# Side-chain choices for a nanobody against a Bacillaceae cytosolic protein

The target is a cytosolic protein from Bacillaceae, possibly a single domain of it.

Target sequence: MSEPYNELKQVDMSIQSAQRIIGHATMSMDPGQLHAAKEALDTAKQQYEEALKTPTGMDGMFLEHAKETLQQCEQQINEALKP

Starting nanobody: DVQLVESGGGLVQPGGSLRLSCAASGFTVDDSWMGWFRQAPGKEREFIGTINVGKSFTWYAVSEKGRFTISRDNSKNTLYLQMNSLRPEDTAVYYCARRDRTSSGKYRAYWGQGTLVTVSS

Predicted structure:
């Protein structure tokens, strides 16, 4: 099983990857890139939710920031898709 | 005719601050999707952040959170990137970009020519 630090590190890395993919996709508006962006966001959300369940000595500031970042990622996609 | 001109780059010491400008012409910054990107030598262009049309919403990549701030001055038709606590890994050419929708319904990005930021002791 992964160590608690490694699990939080994986959440952080998946969010960073989603942010990069979303940033490029919302500027290009390429359908394939937008699809990849939505998938990356879903993956990061799943890893965030798993981190909430694990007795890893949760860092409240990190997890609260991660939640806010995921909400902003979703808003970025939604705003880009508005006509 | 759309034009984006970045300026404000230069040599700065680690821990320093720099404000980049993106002067826009041919469109109004407050009615545009715009963002900042950077490209270090040998790397792919990296997304920094974006600012939404006419709204207060800005969004940033995780690796730069808390250090970089995007703002605009509509009276000068200029977009800004404030960079604080600079590190050597921030060395890159910084680009301003605008997303536009063509008459055919396709999207296209306009890029400035970039401004070089070097962070070195």
């Amino acid at each position: 099983m992964s160590e608690p630090y490694n699990e939080l590190k994986q959440v952080d890395m998946s969010i960073q990857s989603a942010q990069r993919i979303i940033g490029h996709a919302t500027m290009s508006m390429d359908p394939g890139q937008l699809h990849a962006a939505k998938e990356a966001l879903d993956t990061a959300k799943q890893q965030y939710e798993e981190a909430l369940k694990t007795p890893t000595g949760m860092d409240g500031m990190f997890l609260e920031h991660a939640k806010e970042t995921l909400q902003q990622c979703e808003q970025q996609i939604n705003e880009a898709l508005k006509p | 005719d759309v034009q984006l001109v970045e300026s404000g780059g230069g040599l700065v010491q680690p821990g320093g601050s720099l404000r980049l400008s993106c002067a826009a012409s041919g469109f109004t910054v407050d009615d545009s999707w715009m963002g900042w990107f950077r490209q270090a030598p040998g790397k792919e262009r990296e997304f920094i952040g974006t600012i939404n049309v006419g709204k207060s919403f800005t969004w940033y990549a995780v690796s730069e959170k808390g250090r970089f701030t995007i703002s605009r001055d509509n009276s000068k038709n200029t977009l800004y990137l404030q960079m604080n606590s600079l590190r050597p890994e921030d060395t890159a050419v910084y680009y301003c970009a605008r997303r536009d929708r063509t008459s055919s319904g396709k999207y296209r990005a306009y890029w400035g020519q970039g401004t070089l930021v070097t962070v070195s002791s």

The site is mostly helical and draws on two stretches of the target, Ile15 to Met29 and His65 to Ala80. Numbering runs sequentially along each chain, without an antibody scheme. All structures and outcomes here are model predictions, plausible but untested by experiment.

Each design modifies the incumbent, the best nanobody so far, and is compared with it.

## W59H/R99V

W59H/R99V scores below the starting nanobody and gives no reliable pose. Binder Trp59, in CDR2, spans both target stretches, touching Gln19, Ile22, Gly23, Gln72, Cys73 and Gln76. Binder Arg99, in CDR3, hydrogen-bonds to the target's Thr26 backbone and rests against Met27 and Met29. Smaller side chains probably cover less of this surface, though either replacement could be responsible.

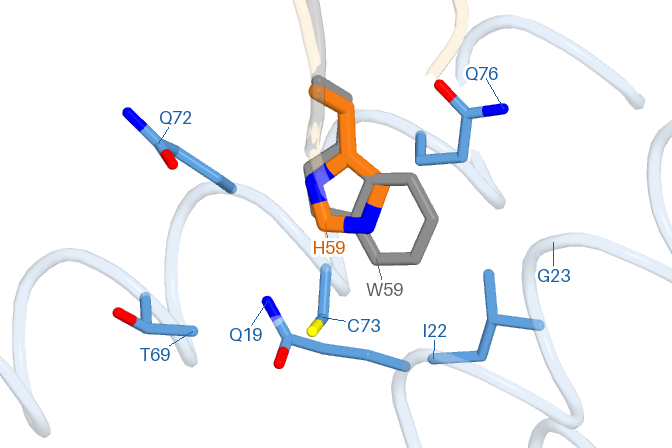
W59H overlaid on the incumbent's pose, with the old side chain gray, the new one orange and target residues, including Gln19, Gln72 and Gln76, blue. In every panel, a dashed line is a polar contact in that particular model; some don't hold up in repeat predictions, and the text doesn't count them.

## R98H/R99D

R98H/R99D is expected to hurt. Binder Arg98 only grazes target Met27, so suspicion falls on position 99, where aspartate lacks arginine's reach and hydrogen-bond donors. The variant's pose is too uncertain to confirm this.

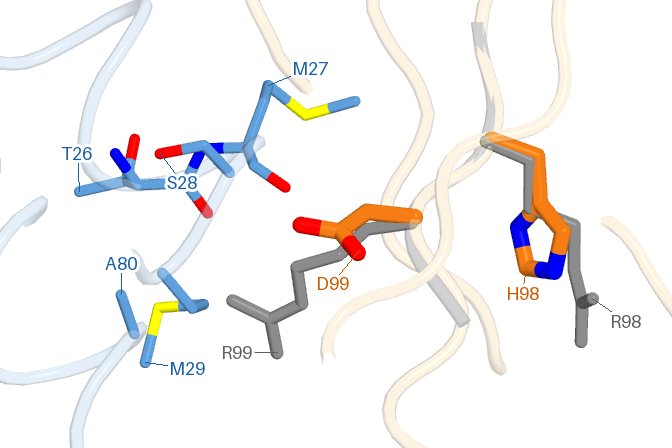
R98H/R99D overlaid on the incumbent's pose near target Thr26, Met27 and Met29.

## N52E

N52E is predicted to be deleterious. Binder Asn52, in CDR2, hydrogen-bonds to target Glu79. No dependable pose emerges, but glutamate would plausibly trade that bond for repulsion between negative charges.

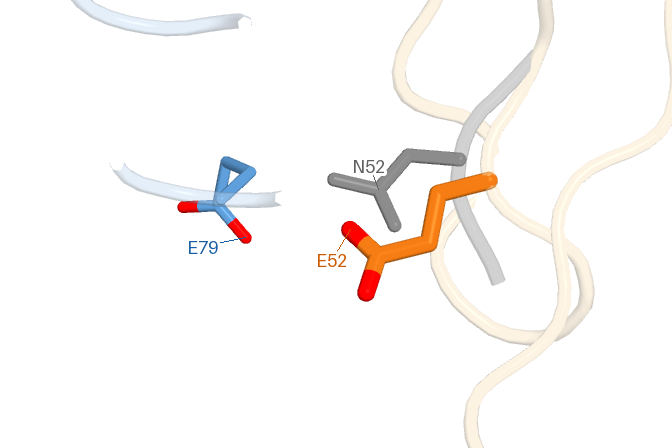
N52E overlaid on the incumbent's pose beside target Glu79.

## K55E/W59E

K55E/W59E scores below the incumbent. Binder Lys55, in CDR2, forms a salt bridge with target Glu79 while lying near the like-charged Lys82. The pair reverses that charge and removes Trp59's broad ring. Either could be costly, and the new contacts are unresolved.

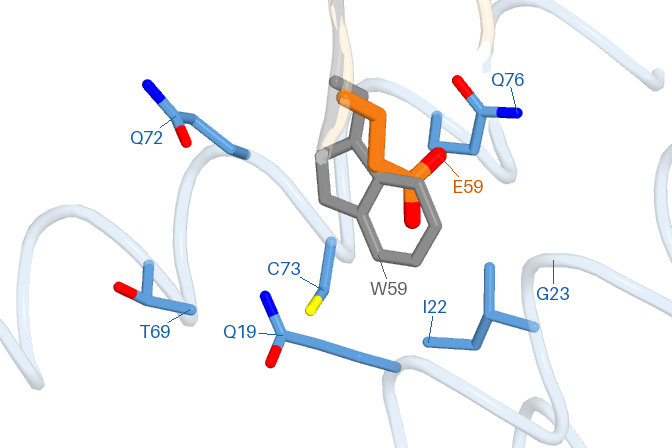
W59E overlaid on the incumbent's pose among target Gln19, Gln72 and Gln76.

## R98Q/R99Q

R98Q/R99Q is expected to hurt, and the model cannot place it reliably. Glutamine can still donate hydrogen bonds, so polarity alone seems insufficient near target Thr26 and Met27. Arginine's length or charge may matter at one or both positions.

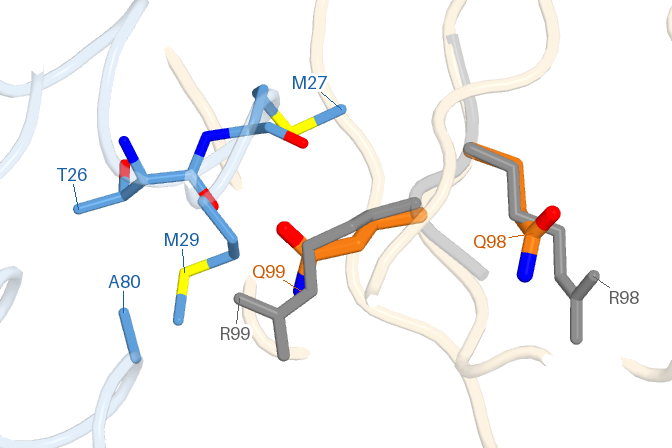
R98Q/R99Q overlaid on the incumbent's pose near target Thr26, Met27 and Met29.

## Y107F

Y107F is predicted to be deleterious. Binder Tyr107, in CDR3, lies against target Met29. Phenylalanine removes only the hydroxyl, yet the pose becomes uncertain. The hydroxyl apparently matters, although the contacts do not show why.

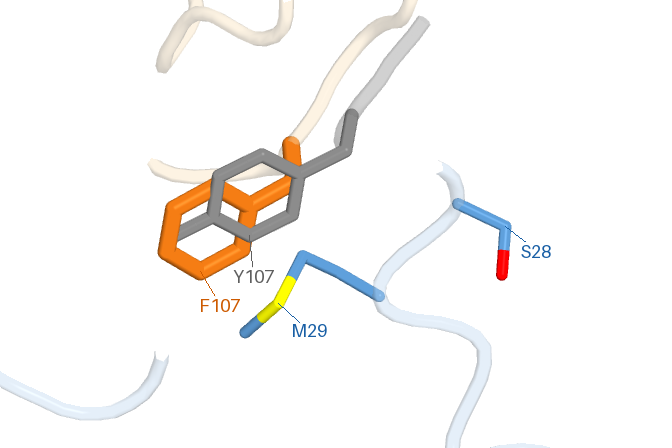
Y107F beside target Ser28 and Met29.

## G35L/Y107L

G35L/Y107L scores below the incumbent, without a trustworthy pose. Binder Gly35, in CDR1, brushes target Met27. Leucine there may crowd the methionine, while leucine at 107 gives up the aromatic face offered to target Met29.

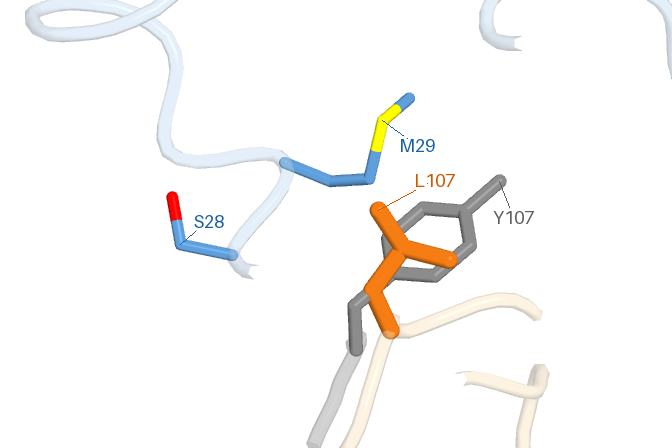
Y107L overlaid on the incumbent's pose beside target Ser28 and Met29.

## G35E/Y107F

G35E/Y107F is expected to hurt, and its placement is unclear. Glutamate would bring bulk and charge near the target's nonpolar Met27. However, Y107F is unfavorable alone, so G35E's share is unknown.

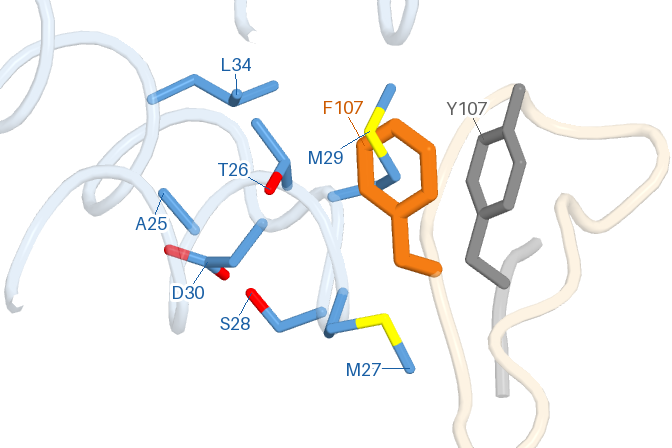
Y107F overlaid on the incumbent's pose, with target Ala25 through Asp30 and Leu34.

## T50S

T50S is predicted to be neutral and is not kept. Binder Thr50, in CDR2, lightly touches target Met27 and Gln76, whereas serine hydrogen-bonds to Gln76. The new bond may merely repay the cost of taking polar groups out of water.

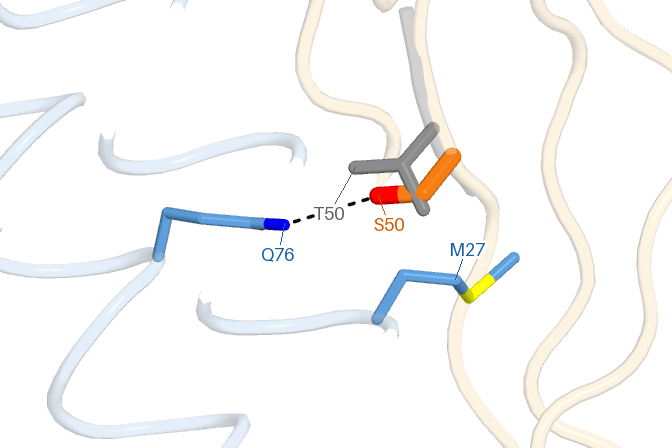
T50S near target Met27 and Gln76.

## N52D/Y107G

N52D/Y107G scores below the incumbent, which is still the starting nanobody. Aspartate would confront target Glu79 with a negative charge, and glycine leaves no side chain for target Met29. Without a reliable pose, both explanations remain inferences.

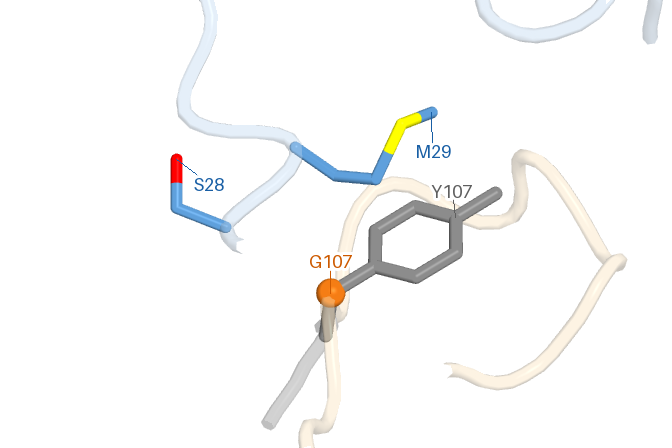
Y107G beside target Ser28 and Met29.

## N52S/F57M

N52S/F57M scores far above the incumbent and takes its place. Binder Ser52 loses the hydrogen bond to target Glu79 and has no stable partner. At CDR2 position 57, phenylalanine lies against target Gln75, whereas methionine lies against Glu79.

Neighboring contacts shift too. Binder Trp59 leaves target Gln19, Ile22 and Gly23, gaining packing and a hydrogen bond with Gln75, and binder Thr50 settles against target Gln76. Flexible methionine may let CDR2 fit this helix better, but neither replacement is tested alone.

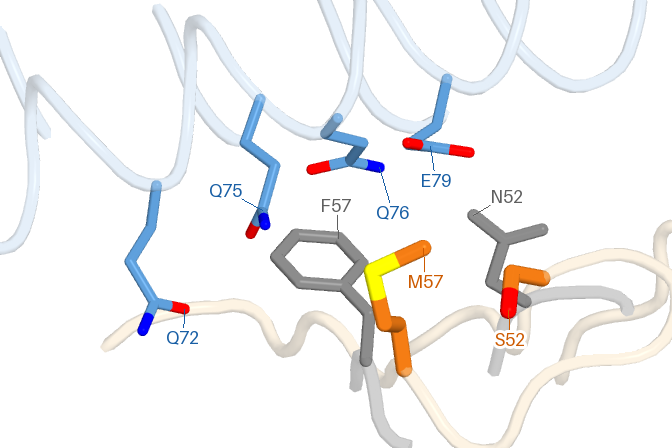
N52S/F57M with target Gln72, Gln75, Gln76 and Glu79.

## S52N/K55G

S52N/K55G is expected to help and becomes the incumbent, retaining Met57. Binder Asn52 regains its hydrogen bond to target Glu79. Gly55 gives up the salt bridge to that residue but also removes a positive charge near target Lys82, and binder Thr50 loses its packing against Gln76.

The restored bond, reduced repulsion or glycine's backbone freedom could outweigh these losses. Evidently this design needs neither Ser52 nor the salt bridge.

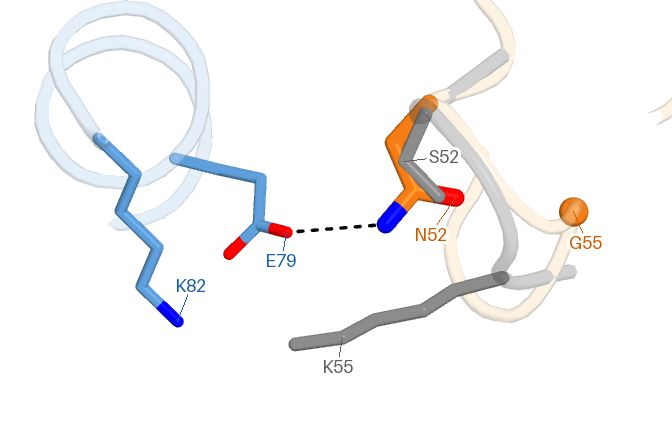
S52N/K55G near target Glu79 and Lys82.

## R101Y

R101Y scores about level with the incumbent and is set aside. Binder Arg101, in CDR3, only skims target Pro83, and tyrosine makes no lasting contact, which suggests a peripheral position.

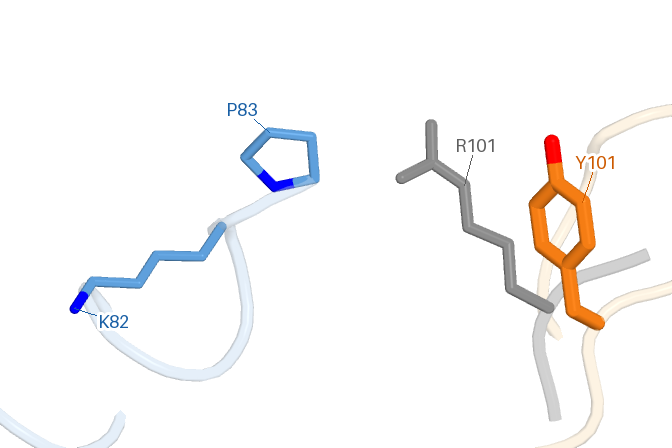
R101Y near target Lys82 and Pro83.

## W59T/Y107W

W59T/Y107W is predicted to be strongly deleterious and yields no credible pose. In the incumbent, Trp59 covers target Gln72, Gln75, Gln76 and Glu79, hydrogen-bonding to Gln75 and the Gln72 backbone. Threonine is probably too small to substitute, and a larger ring at 107 may also fit poorly against target Met29.

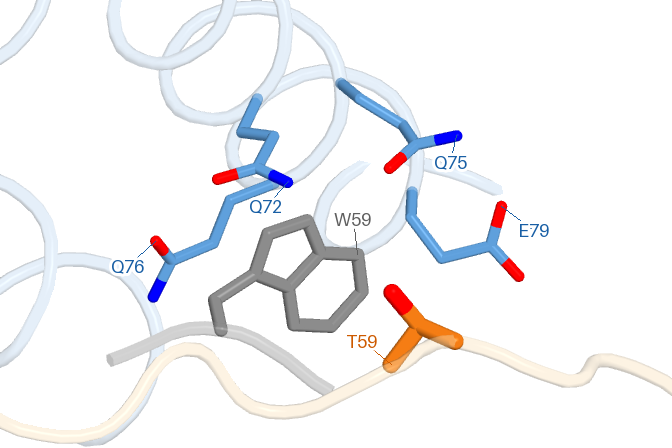
W59T overlaid on the incumbent's pose with target Gln72, Gln75, Gln76 and Glu79.

## T58I

T58I is predicted to be beneficial and is carried forward. Neither residue at this CDR2 position makes a stable target contact. Elsewhere, binder Val62 gains packing against target Thr69, and binder Ala109 against target Met27. The effect seems indirect, perhaps through adjusting the strand that carries Met57 and Trp59.

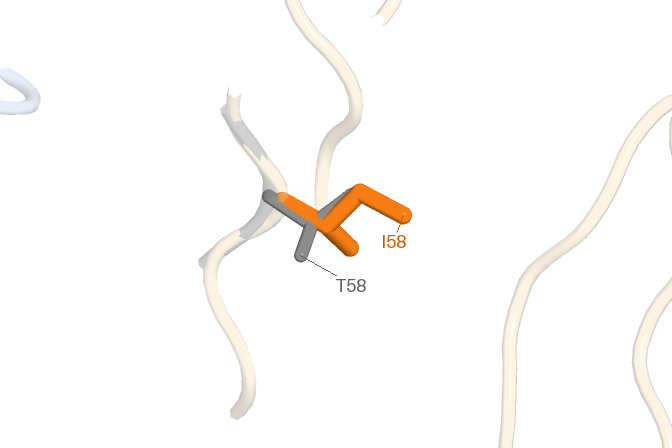
T58I, with no target residue close enough to draw.

## W33Y/M34R

W33Y/M34R is expected to hurt and is dropped. Binder Trp33, in CDR1, hydrogen-bonds to the target's Thr26 backbone and contacts Thr26, Met27, Glu79 and Ala80. Tyrosine bonds to Thr26 and Gln76, but its packing covers only Thr26 and Met27. Binder position 34 just grazes Met27 in either form.

Binder Thr50 gains a hydrogen bond to target Gln76, while binder Arg99 loses one to the Ala80 backbone. The new polar contacts apparently fail to repay the lost coverage, though Arg34 could also disturb the nanobody's core.

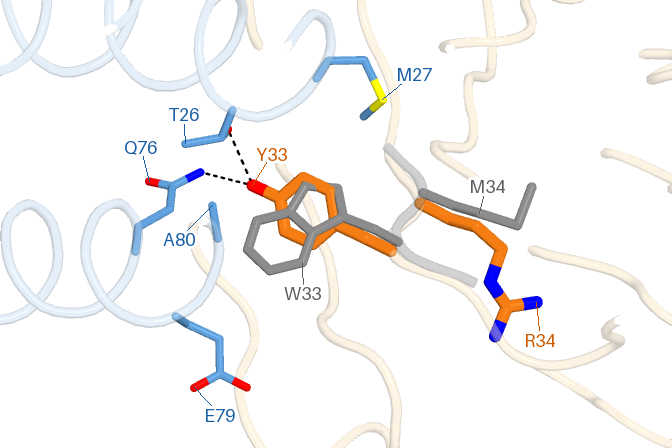
W33Y/M34R with target Thr26, Met27, Gln76, Glu79 and Ala80.

## G35W

G35W scores far below the incumbent. Where glycine scarcely meets target Met27, tryptophan presses against both Thr26 and Met27, and binder Trp111 also reaches Met27. However, binder Trp33 loses its packing on both residues and its bond to the Thr26 backbone. The added ring appears to displace a better-placed one.

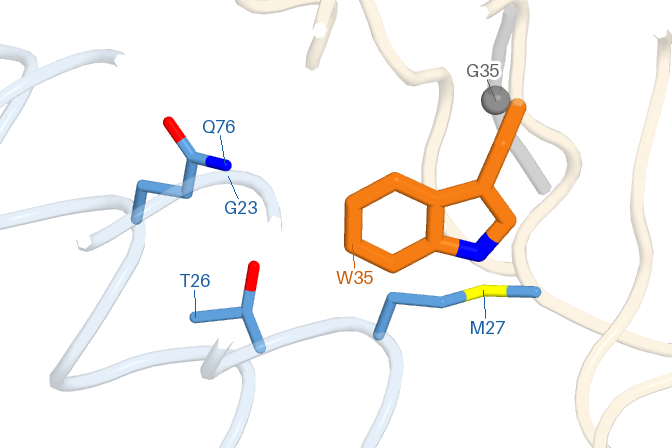
G35W among target Gly23, Thr26, Met27 and Gln76.

## What the predictions favor

The best design carries K55G/F57M/T58I and scores far above the start, with a confidently predicted interface.

Final nanobody: DVQLVESGGGLVQPGGSLRLSCAASGFTVDDSWMGWFRQAPGKEREFIGTINVGGSMIWYAVSEKGRFTISRDNSKNTLYLQMNSLRPEDTAVYYCARRDRTSSGKYRAYWGQGTLVTVSS

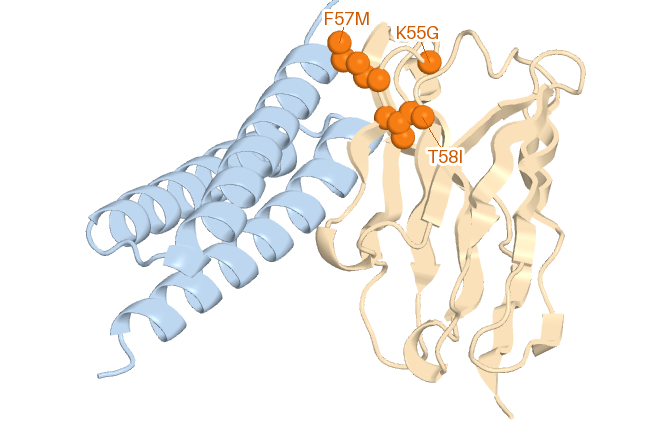
The final complex, with the target pale blue, the binder pale orange and the side chains that differ from the start as orange spheres.

The predictions favor broad aromatic side chains that can also hydrogen-bond. Binder Trp33 bridges the two target stretches, and Trp59 lies along the helix from Gln72 to Glu79. The target's methionines suit a long arginine at binder position 99 and tyrosine at 107, with the binder's small Ala97 and Ala109 beside Met27. Framework residues Phe37, Arg45, Phe47, Tyr60 and Val62 together cover target Gln19, Gly23, His24 and Thr69, though no design varies them.

In CDR2, the favored combination is neutral Asn52 facing target Glu79, glycine at 55, flexible methionine at 57 and isoleucine at 58. The predictions argue against acidic residues at 52, bulk at 35 and removing the Tyr107 hydroxyl. Shrinking residues 33, 59 or 99 also looks unfavorable, although that evidence comes only from paired replacements.